Changing an antibody Fv against an IscA/HesB family protein

Our target is an IscA/HesB family protein from Desulfatitalea: MLNVTDAAQERIARFFDDNEIKPIRVFMASRCGGSQMALALDSIHPDDATFEFAGIQYVVDKVFLELAQPIEIDFAGEGFKVTTALPSNGGCGGCGSSESCCS

We start from this Fv, with each chain numbered sequentially: VH: EVQLVESGGGLVQPGGSLRLSCAASGFTFSTGFMHWVRQAPGKGLEWVASIDLSDGSTSYADSVKGRFTISADTSKNTAYLQMNSLRAEDTAVYYCARSLETGLTVPDNFVFAYWGQGTLVTVSS VL: DIQMTQSPSSLSASVGDRVTITCRASQSIYALLAWYQQKPGSAPSLLIYSASSLQSGVPSRFSGSRSGTDFTLTISSLQPEDFATYYCQQYVDFDRLTFGQGTKVEIK

This is the structural model for those sequences.
């Protein structure tokens, strides 16, 4: 199960007003020795599950989707928020007073 | 239009220190990422350090960790690279770079969309 | 570390030629690959991000593609200003950004 909120769909549509429309990949990225959900432009591959919202395709590796669902893509404030059923493994957000988590 | 101008390069002895500056203009210097990338003479590109302008968080290549410090002063639209305990292998042209600002994905922050002209650092006895 | 291997290391070509440069990642990086052009004596400039998205202002003769961990930069009709060194860069690992070793495109 993948959901994309209306706010996220609107922000993505604005991006594609000025750019070639491409599928959006949802994946797990590495940051500060931890993991976080991220979005990227990509193409559809045989191992992907595909979802469509307002004419835009979203792709997620099928094996990963089984572990991470439900996934939600939202847009709030100045950025996208991607939530998952996987346990939180919070990257840089938990760094100490220095606010430098990767150094 | 985005402009980045590096300064502070020069000749320094091994074990010495230098501070590089990157004066920025043509974009909002309160969000996004700034980076330092270096190129040894006749060699390829090597990422050195990154800073998130919004929260001050930083990251470093293993080759410079503990010796180099990236920082920024948003009131002066300037990023810095403090280089300590310099070694001969640190000899390079140092470029500052500004992240790609699509506003779409976090990975875009790690694409070097705009580059300065570079400043030469030579570490030699 | 994710190793990025470019081929060829150098090539010679004539104006008007179709030029293809490849970059292979040592592991999956999805489409998180950028291409840079560096002319002699100049800083690099961004050509392509997300494997195939053209940066603003980059001529349409440049294109990028992905097949698994193999990435290709193509110049459909080489122009005099395209003689340069080209670098690929992965950005899937935000903690360890790495470049390919470069491909020099020279006048034949």
């Amino acid at each position: 199960m993948l959901n994309v909120t209306d706010a996220a769909q609107e922000r993505i549509a604005r991006f594609f007003d000025d750019n070639e429309i491409k599928p959006i990949r949802v994946f797990m990225a590495s940051r500060c020795g931890g993991s976080q959900m991220a979005l990227a432009l990509d193409s559809i591959h045989p191992d992907d599950a595909t979802f469509e919202f307002a004419g835009i395709q979203y792709v997620v590796d099928k094996v990963f989707l089984e572990l991470a669902q439900p996934i939600e893509i939202d847009f709030a404030g100045e950025g996208f928020k991607v939530t998952t059923a996987l346990p939180s493994n919070g990257g840089c957000g938990g760094c100490g007073s220095s606010e430098s988590c990767c150094s | 239009e985005v402009q980045l101008v590096e300064s502070g390069g020069g000749l320094v002895q091994p074990g010495g220190s230098l501070r590089l500056s990157c004066a920025a203009s043509g974009f909002t210097f309160s969000t996004g990422f700034m980076h330092w990338v270096r190129q040894a003479p006749g060699k390829g590109l090597e990422w050195v350090a990154s800073i998130d302008l919004s929260d001050g968080s930083t990251s470093y290549a293993d080759s410079v960790k503990g010796r180099f410090t990236i920082s920024a002063d948003t009131s002066k639209n300037t990023a810095y690279l403090q280089m300590n305990s310099l070694r001969a292998e640190d000899t390079a042209v140092y470029y500052c770079a500004r992240s790609l600002e699509t506003g779409l994905t976090v990975p875009d922050n790690f694409v070097f969309a705009y580059w300065g002209q570079g400043t030469l650092v030579t570490v030699s006895s | 570390d994710i190793q990025m291997t470019q081929s060829p290391s150098s090539l010679s070509a004539s104006v008007g030629d179709r030029v293809t440069i490849t970059c292979r990642a040592s592991q999956s990086i999805y489409a998180l690959l950028a291409w840079y052009q560096q002319k002699p004596g100049s800083a690099p400039s961004l050509l392509i991000y997300s494997a195939s998205s053209l940066q603003s202002g980059v001529p349409s003769r440049f294109s990028g593609s992905r097949s698994g961990t193999d990435f290709t930069l193509t110049i459909s009709s080489l122009q005099p200003e395209d003689f340069a060194t080209y670098y690929c860069q992965q950005y899937v690992d935000f903690d360890r950004l790495t470049f390919g070793q470069g491909t020099k495109v020279e006048i034949k």

All structures and binding outcomes here are computational estimates, and none has been measured.

The first trial is heavy P107T + light S50D. The proline rests against target F27 and A38, and the serine against target L41. The pair is predicted to be beneficial, giving us a new best design so far, the incumbent. The threonine keeps only target F27, and the aspartate just grazes L41, so the contacts do not explain the gain.

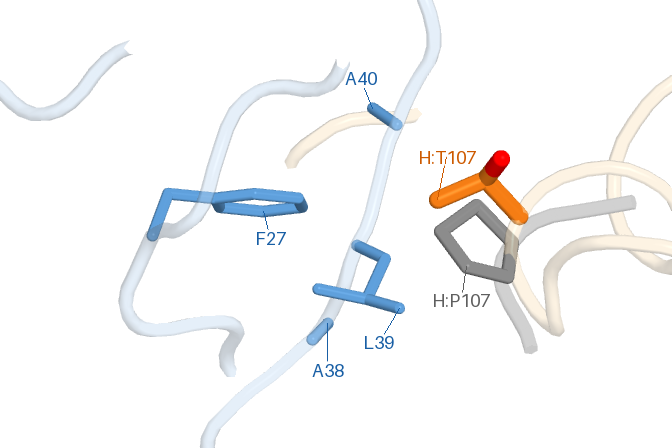
Heavy P107T, with the old side chain in gray, the new one in orange, and target F27, A38, L39 and A40 in blue. Here and below, any dashes link polar atoms that lie close in one sampled model; a bond that most other predictions lack is treated as absent in the text.

Next comes heavy V106W + light V92W. The heavy valine only brushes target A38, while the light valine lies against target F27. Predicted binding is improved, and both changes stay. The pose shifts, and heavy W106 spreads across target A29, R31, Q36 and A38, hydrogen-bonding to the M37 backbone. Light W92 covers target F27 and A29. The large rings probably fill space that valine cannot reach.

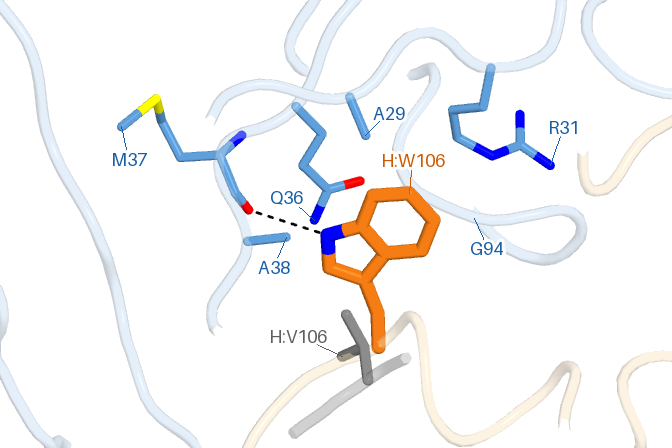
Heavy V106W beside target A29, R31, Q36, M37 and A38.

Trial three, heavy W106V + heavy F110Y, replaces that broadly contacting tryptophan and a phenylalanine with no lasting target contact. It ranks worse, so the incumbent stands. Valine only skims target Q36 and A38, and tyrosine hardly reaches R31. Losing the tryptophan's packing is the likely cost.

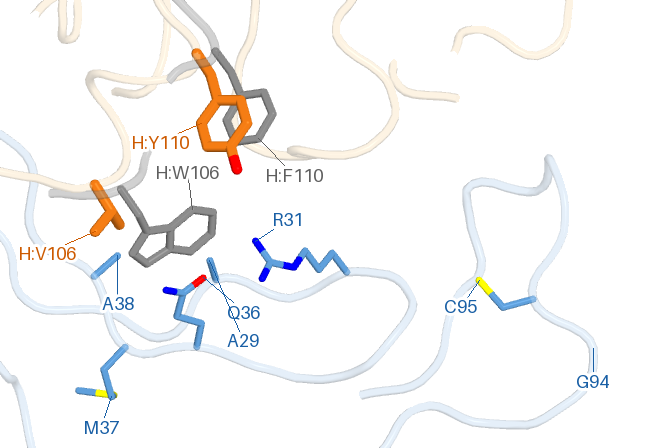
Heavy W106V + heavy F110Y near target R31, Q36 and A38.

Now consider heavy W106V + heavy D108E. The tryptophan spans the patch around target A38, while the aspartate has no steady partner on the target. Predicted binding is reduced, and we keep neither change. Glutamate finds no partner either, valine merely brushes target Q36, and heavy T105 loses its hydrogen bond to the target L39 backbone. Suspicion again falls on the missing ring.

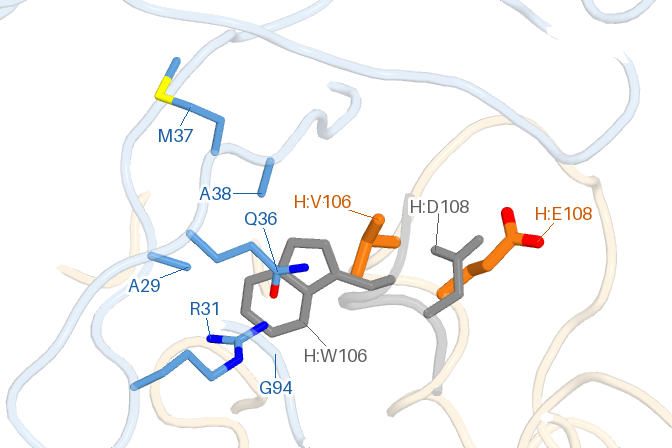
Heavy W106V + heavy D108E with target Q36, M37 and A38.

Trial five is heavy S59L + light Y30P + light S53N. Heavy S59 makes no stable target contact, light Y30 leans on target R25 and F27, and light S53 grazes target K22 and L41. This design ranks far worse and is dropped. The asparagine hydrogen-bonds to target K22, but leucine engages nothing and proline only skims target D42. The pose moves, breaking bonds to the target backbone at M37, L39 and L41. Plausibly, proline both removes an aromatic support and distorts its loop.

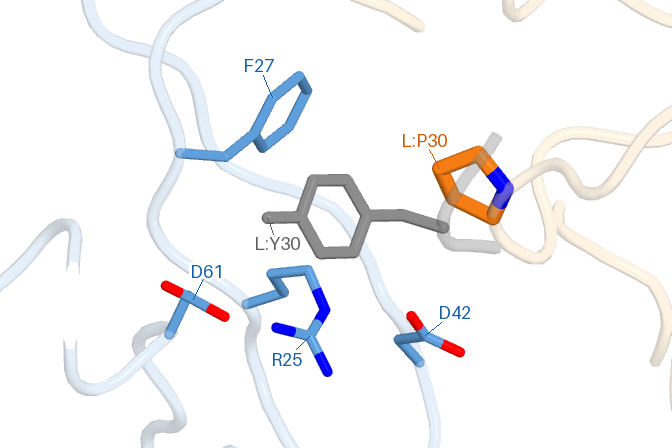
Light Y30P among target R25, F27 and D42.

Trial six brings light S53A + light F94G. The serine is in faint contact with target K22 and L41, and the phenylalanine sits against target S30 and R31. The result is predicted to bind better and becomes the incumbent. Alanine's contacts stay faint. In a shifted pose, light G94 and light W92 both make backbone-to-backbone hydrogen bonds with target S30, and the tryptophan leaves target F27 and bonds to the M28 backbone. Removing bulk may let the main chains draw closer.

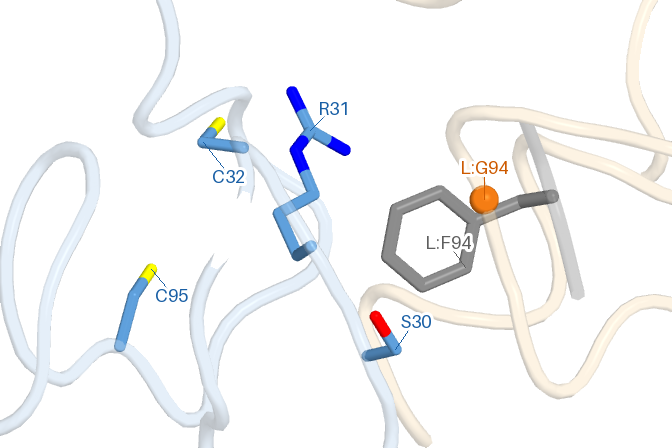
Light F94G next to target S30, R31 and C32.

Then we have heavy F33W + heavy W106V. The phenylalanine just reaches target R31, part of the patch that heavy W106 covers. The combination is predicted to be deleterious and is set aside. The new tryptophan only grazes target C102, and valine only R31 and Q36. A large ring elsewhere apparently cannot replace the one removed.

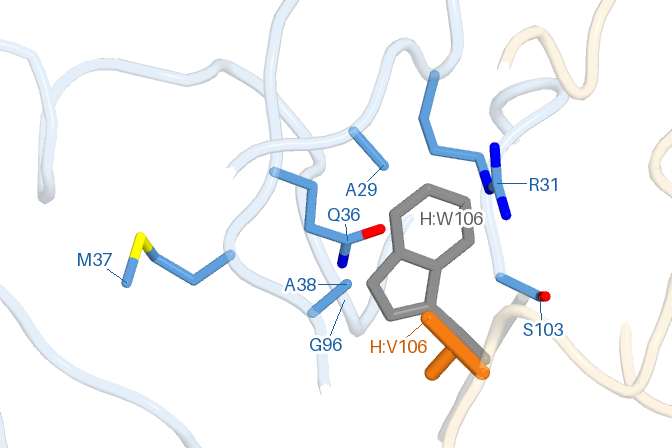
Heavy W106V with target A29, R31, Q36 and A38.

Trial eight is heavy G103D + light L32F. The glycine lightly touches target R11 and F80, and the leucine presses on target F27. Predicted binding is greatly reduced, and the incumbent holds. Aspartate forms a salt bridge with target R11, but the pose shifts and phenylalanine sits on target A40 instead. Heavy L104 loses target L41, and heavy T105 slides from target L39 to A40 and L41. The added bulk may push the loops out of register.

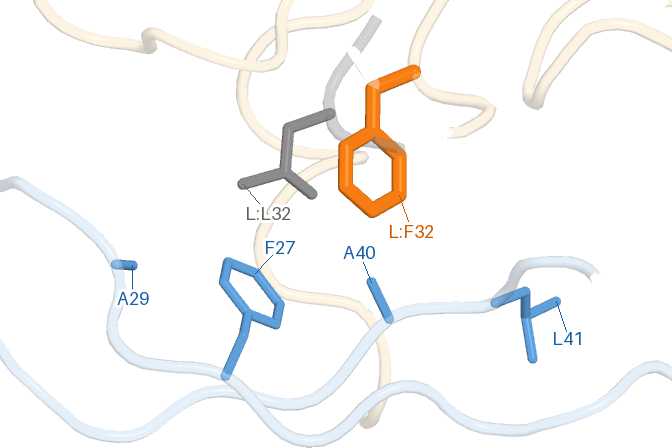
Light L32F near target F27, A29, A40 and L41.

In trial nine, heavy W106I + light Y49S, the tryptophan starts on its usual patch, and the framework tyrosine brushes target F15, N19 and L41. By the model, this variant is much less likely to bind, and it is discarded. Isoleucine keeps only target Q36 and A38, while serine loses touch. As the pose moves, light W92 gives up its bonds to target M28 and S30, suggesting that the disturbance spreads across the interface.

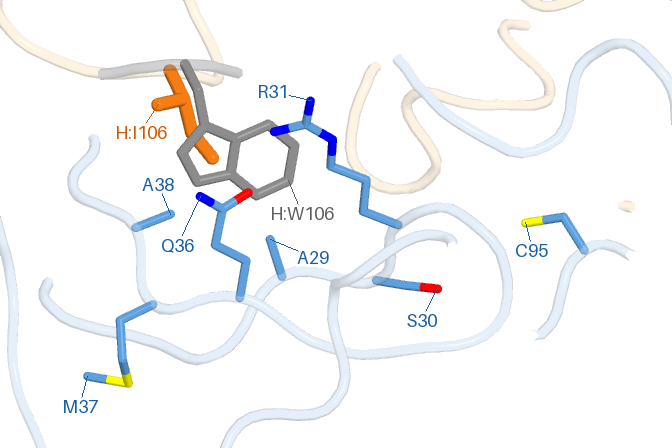
Heavy W106I beside target A29, R31, Q36 and A38.

What about heavy F33G + light Y30R? The phenylalanine has marginal contact with target R31, and the tyrosine lies on target R25 and F27. This trial ranks worse and is not kept. Glycine makes no contact, the arginine lands near target R25, and light W92 again loses its bonds to the target backbone. Trading aromatic packing for charge repulsion is a likely cause.

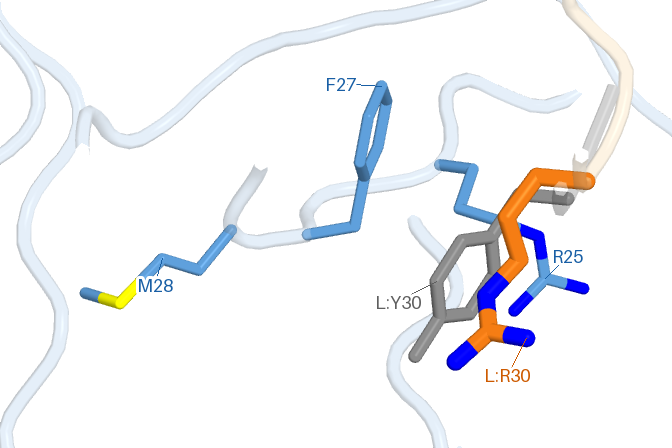
Light Y30R with target R25, F27 and M28.

Trial eleven changes two neighbours, heavy T107R + heavy D108L. The threonine skims target A29, A38 and L39, and the aspartate has no steady target contact. The pair is predicted to be strongly deleterious, so the incumbent stays. Arginine bonds to the target S30 backbone and settles on A29, which heavy W106 loses, while leucine engages nothing on the target. The long arginine may crowd the tryptophan.

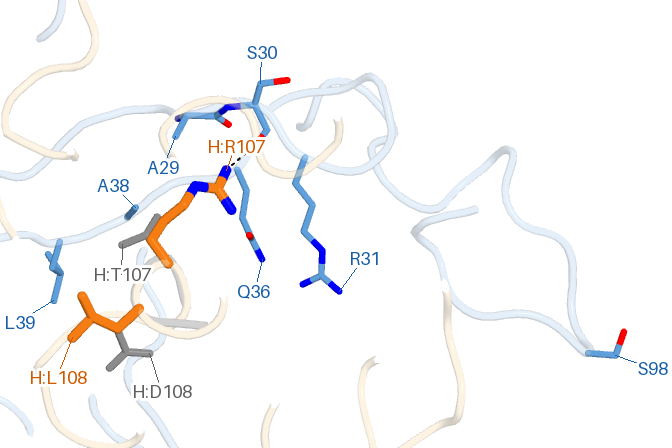
Heavy T107R + heavy D108L near target A29, S30 and A38.

Trial twelve is heavy W106V + heavy N109D + heavy F110Y. Of the old residues, only the tryptophan holds the target steadily, around R31 and A38. The design is predicted to bind worse and is left behind. Tyrosine hydrogen-bonds to target R31, aspartate makes no contact, and valine retains only target Q36. Light W92 also loses its bonds to target M28 and S30. The new bond seems too little to offset these losses.

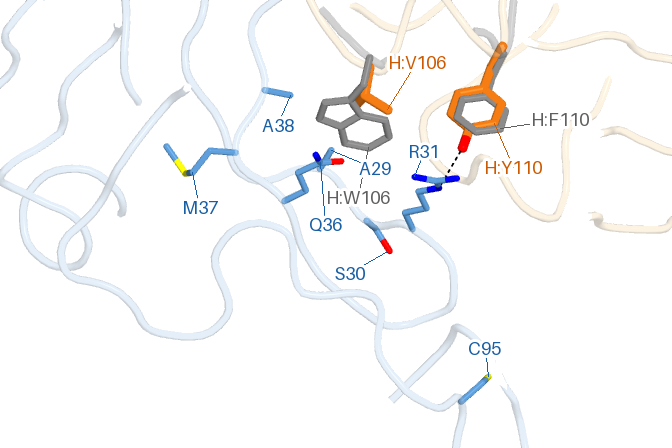
Heavy W106V + heavy F110Y with target S30, R31, Q36 and A38.

We turn to heavy L104I + light G94D. The leucine nestles among target L39, L41 and F80, and the glycine pairs with the target S30 backbone. This ranks worse, and neither change is retained. Isoleucine exchanges target L41 for F15. Aspartate gives up target S30 for a salt bridge with R31 and a bond to the C32 backbone, while light D95 loses its R31 packing and C32 bond. The new aspartate may simply take over its neighbour's partners.

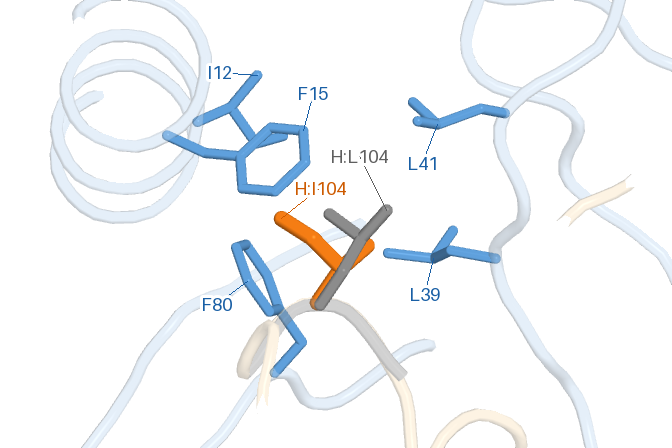
Heavy L104I among target I12, F15, L39, L41 and F80.

Trial fourteen is heavy S57T + heavy N109D + heavy F110Y. The serine touches target C102 and S103, and the other two have no lasting contact. Predicted binding is improved, and all three changes join the incumbent. Threonine rests on target C102 and hydrogen-bonds to its backbone, tyrosine lies against target R31, and aspartate remains unengaged. Either new contact could contribute. Two of these changes also appear in trial twelve, which points to heavy W106V as the liability there.

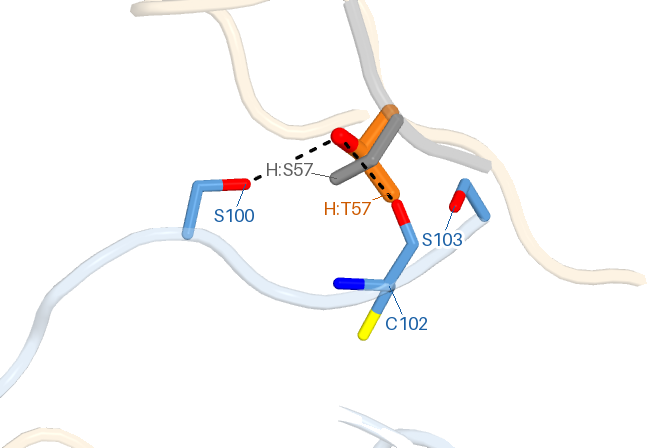
Heavy S57T beside target S100, C102 and S103.

Trial fifteen is heavy T102G + heavy W106L. The threonine grazes target R11 and F15, and the tryptophan still covers its patch and bonds to target M37. This design is predicted to bind far worse and is dropped. Glycine's backbone bonds to target R11, but leucine holds only target A38. The pose shifts, and light W92 loses its bonds to target M28 and S30. Hydrophobicity alone seems a poor substitute for the indole ring.

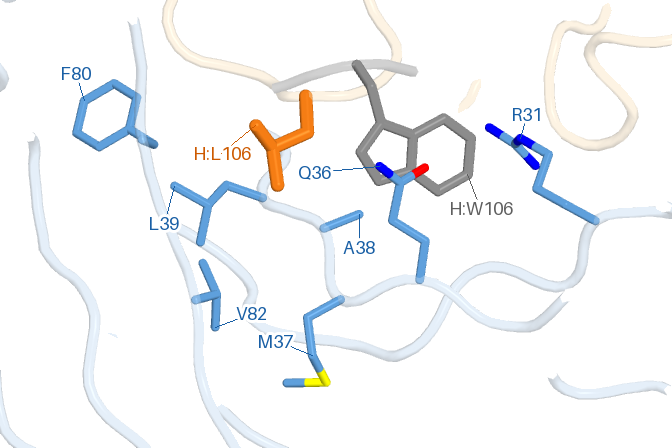
Heavy W106L with target R31, Q36, M37 and A38.

The best design is therefore that of trial fourteen, which ranks far better than the start. It carries heavy S57T + V106W + P107T + N109D + F110Y and light S50D + S53A + V92W + F94G.

Here is its sequence: VH: EVQLVESGGGLVQPGGSLRLSCAASGFTFSTGFMHWVRQAPGKGLEWVASIDLSDGTTSYADSVKGRFTISADTSKNTAYLQMNSLRAEDTAVYYCARSLETGLTWTDDYVFAYWGQGTLVTVSS VL: DIQMTQSPSSLSASVGDRVTITCRASQSIYALLAWYQQKPGSAPSLLIYDASALQSGVPSRFSGSRSGTDFTLTISSLQPEDFATYYCQQYWDGDRLTFGQGTKVEIK

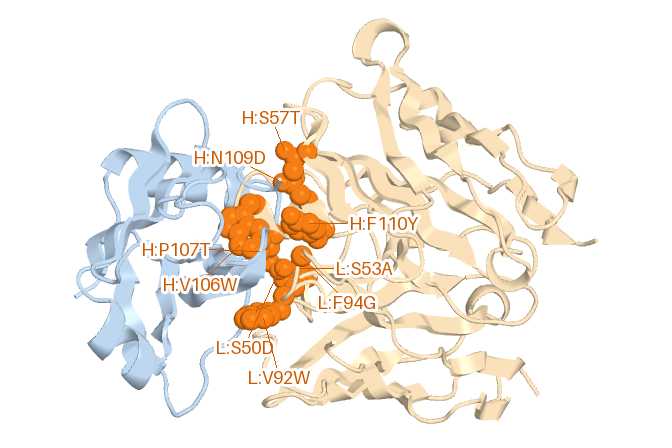
The whole final complex, with the target in pale blue, the binder in pale orange, and side chains that differ from the start as orange spheres.

So what does this target want? Changes always come in groups here, so credit to any one is an inference. The predictions most consistently favor tryptophan at heavy 106, covering target A29, R31, Q36 and A38 and bonding to the M37 backbone. Every design that replaces it with valine, isoleucine or leucine ranks worse. They also favor tryptophan at light 92 with glycine at light 94, both pairing with the target S30 backbone.

Around that core, the favored design keeps aromatic light Y30 and aliphatic light L32 on target F27, and hydrophobic heavy L104 on target F15 and L41. Heavy Y110 lies against target R31, and light R66 forms a salt bridge with target D42. Small polar side chains, heavy T57 and T105 and light D50 and D95, hydrogen-bond to the target backbone.

The predictions disfavor designs with proline or arginine at light 30, a long side chain at heavy 107, or added bulk at heavy 103 and light 32 together. They also disfavor a new salt bridge that comes at the expense of existing packing and backbone hydrogen bonds.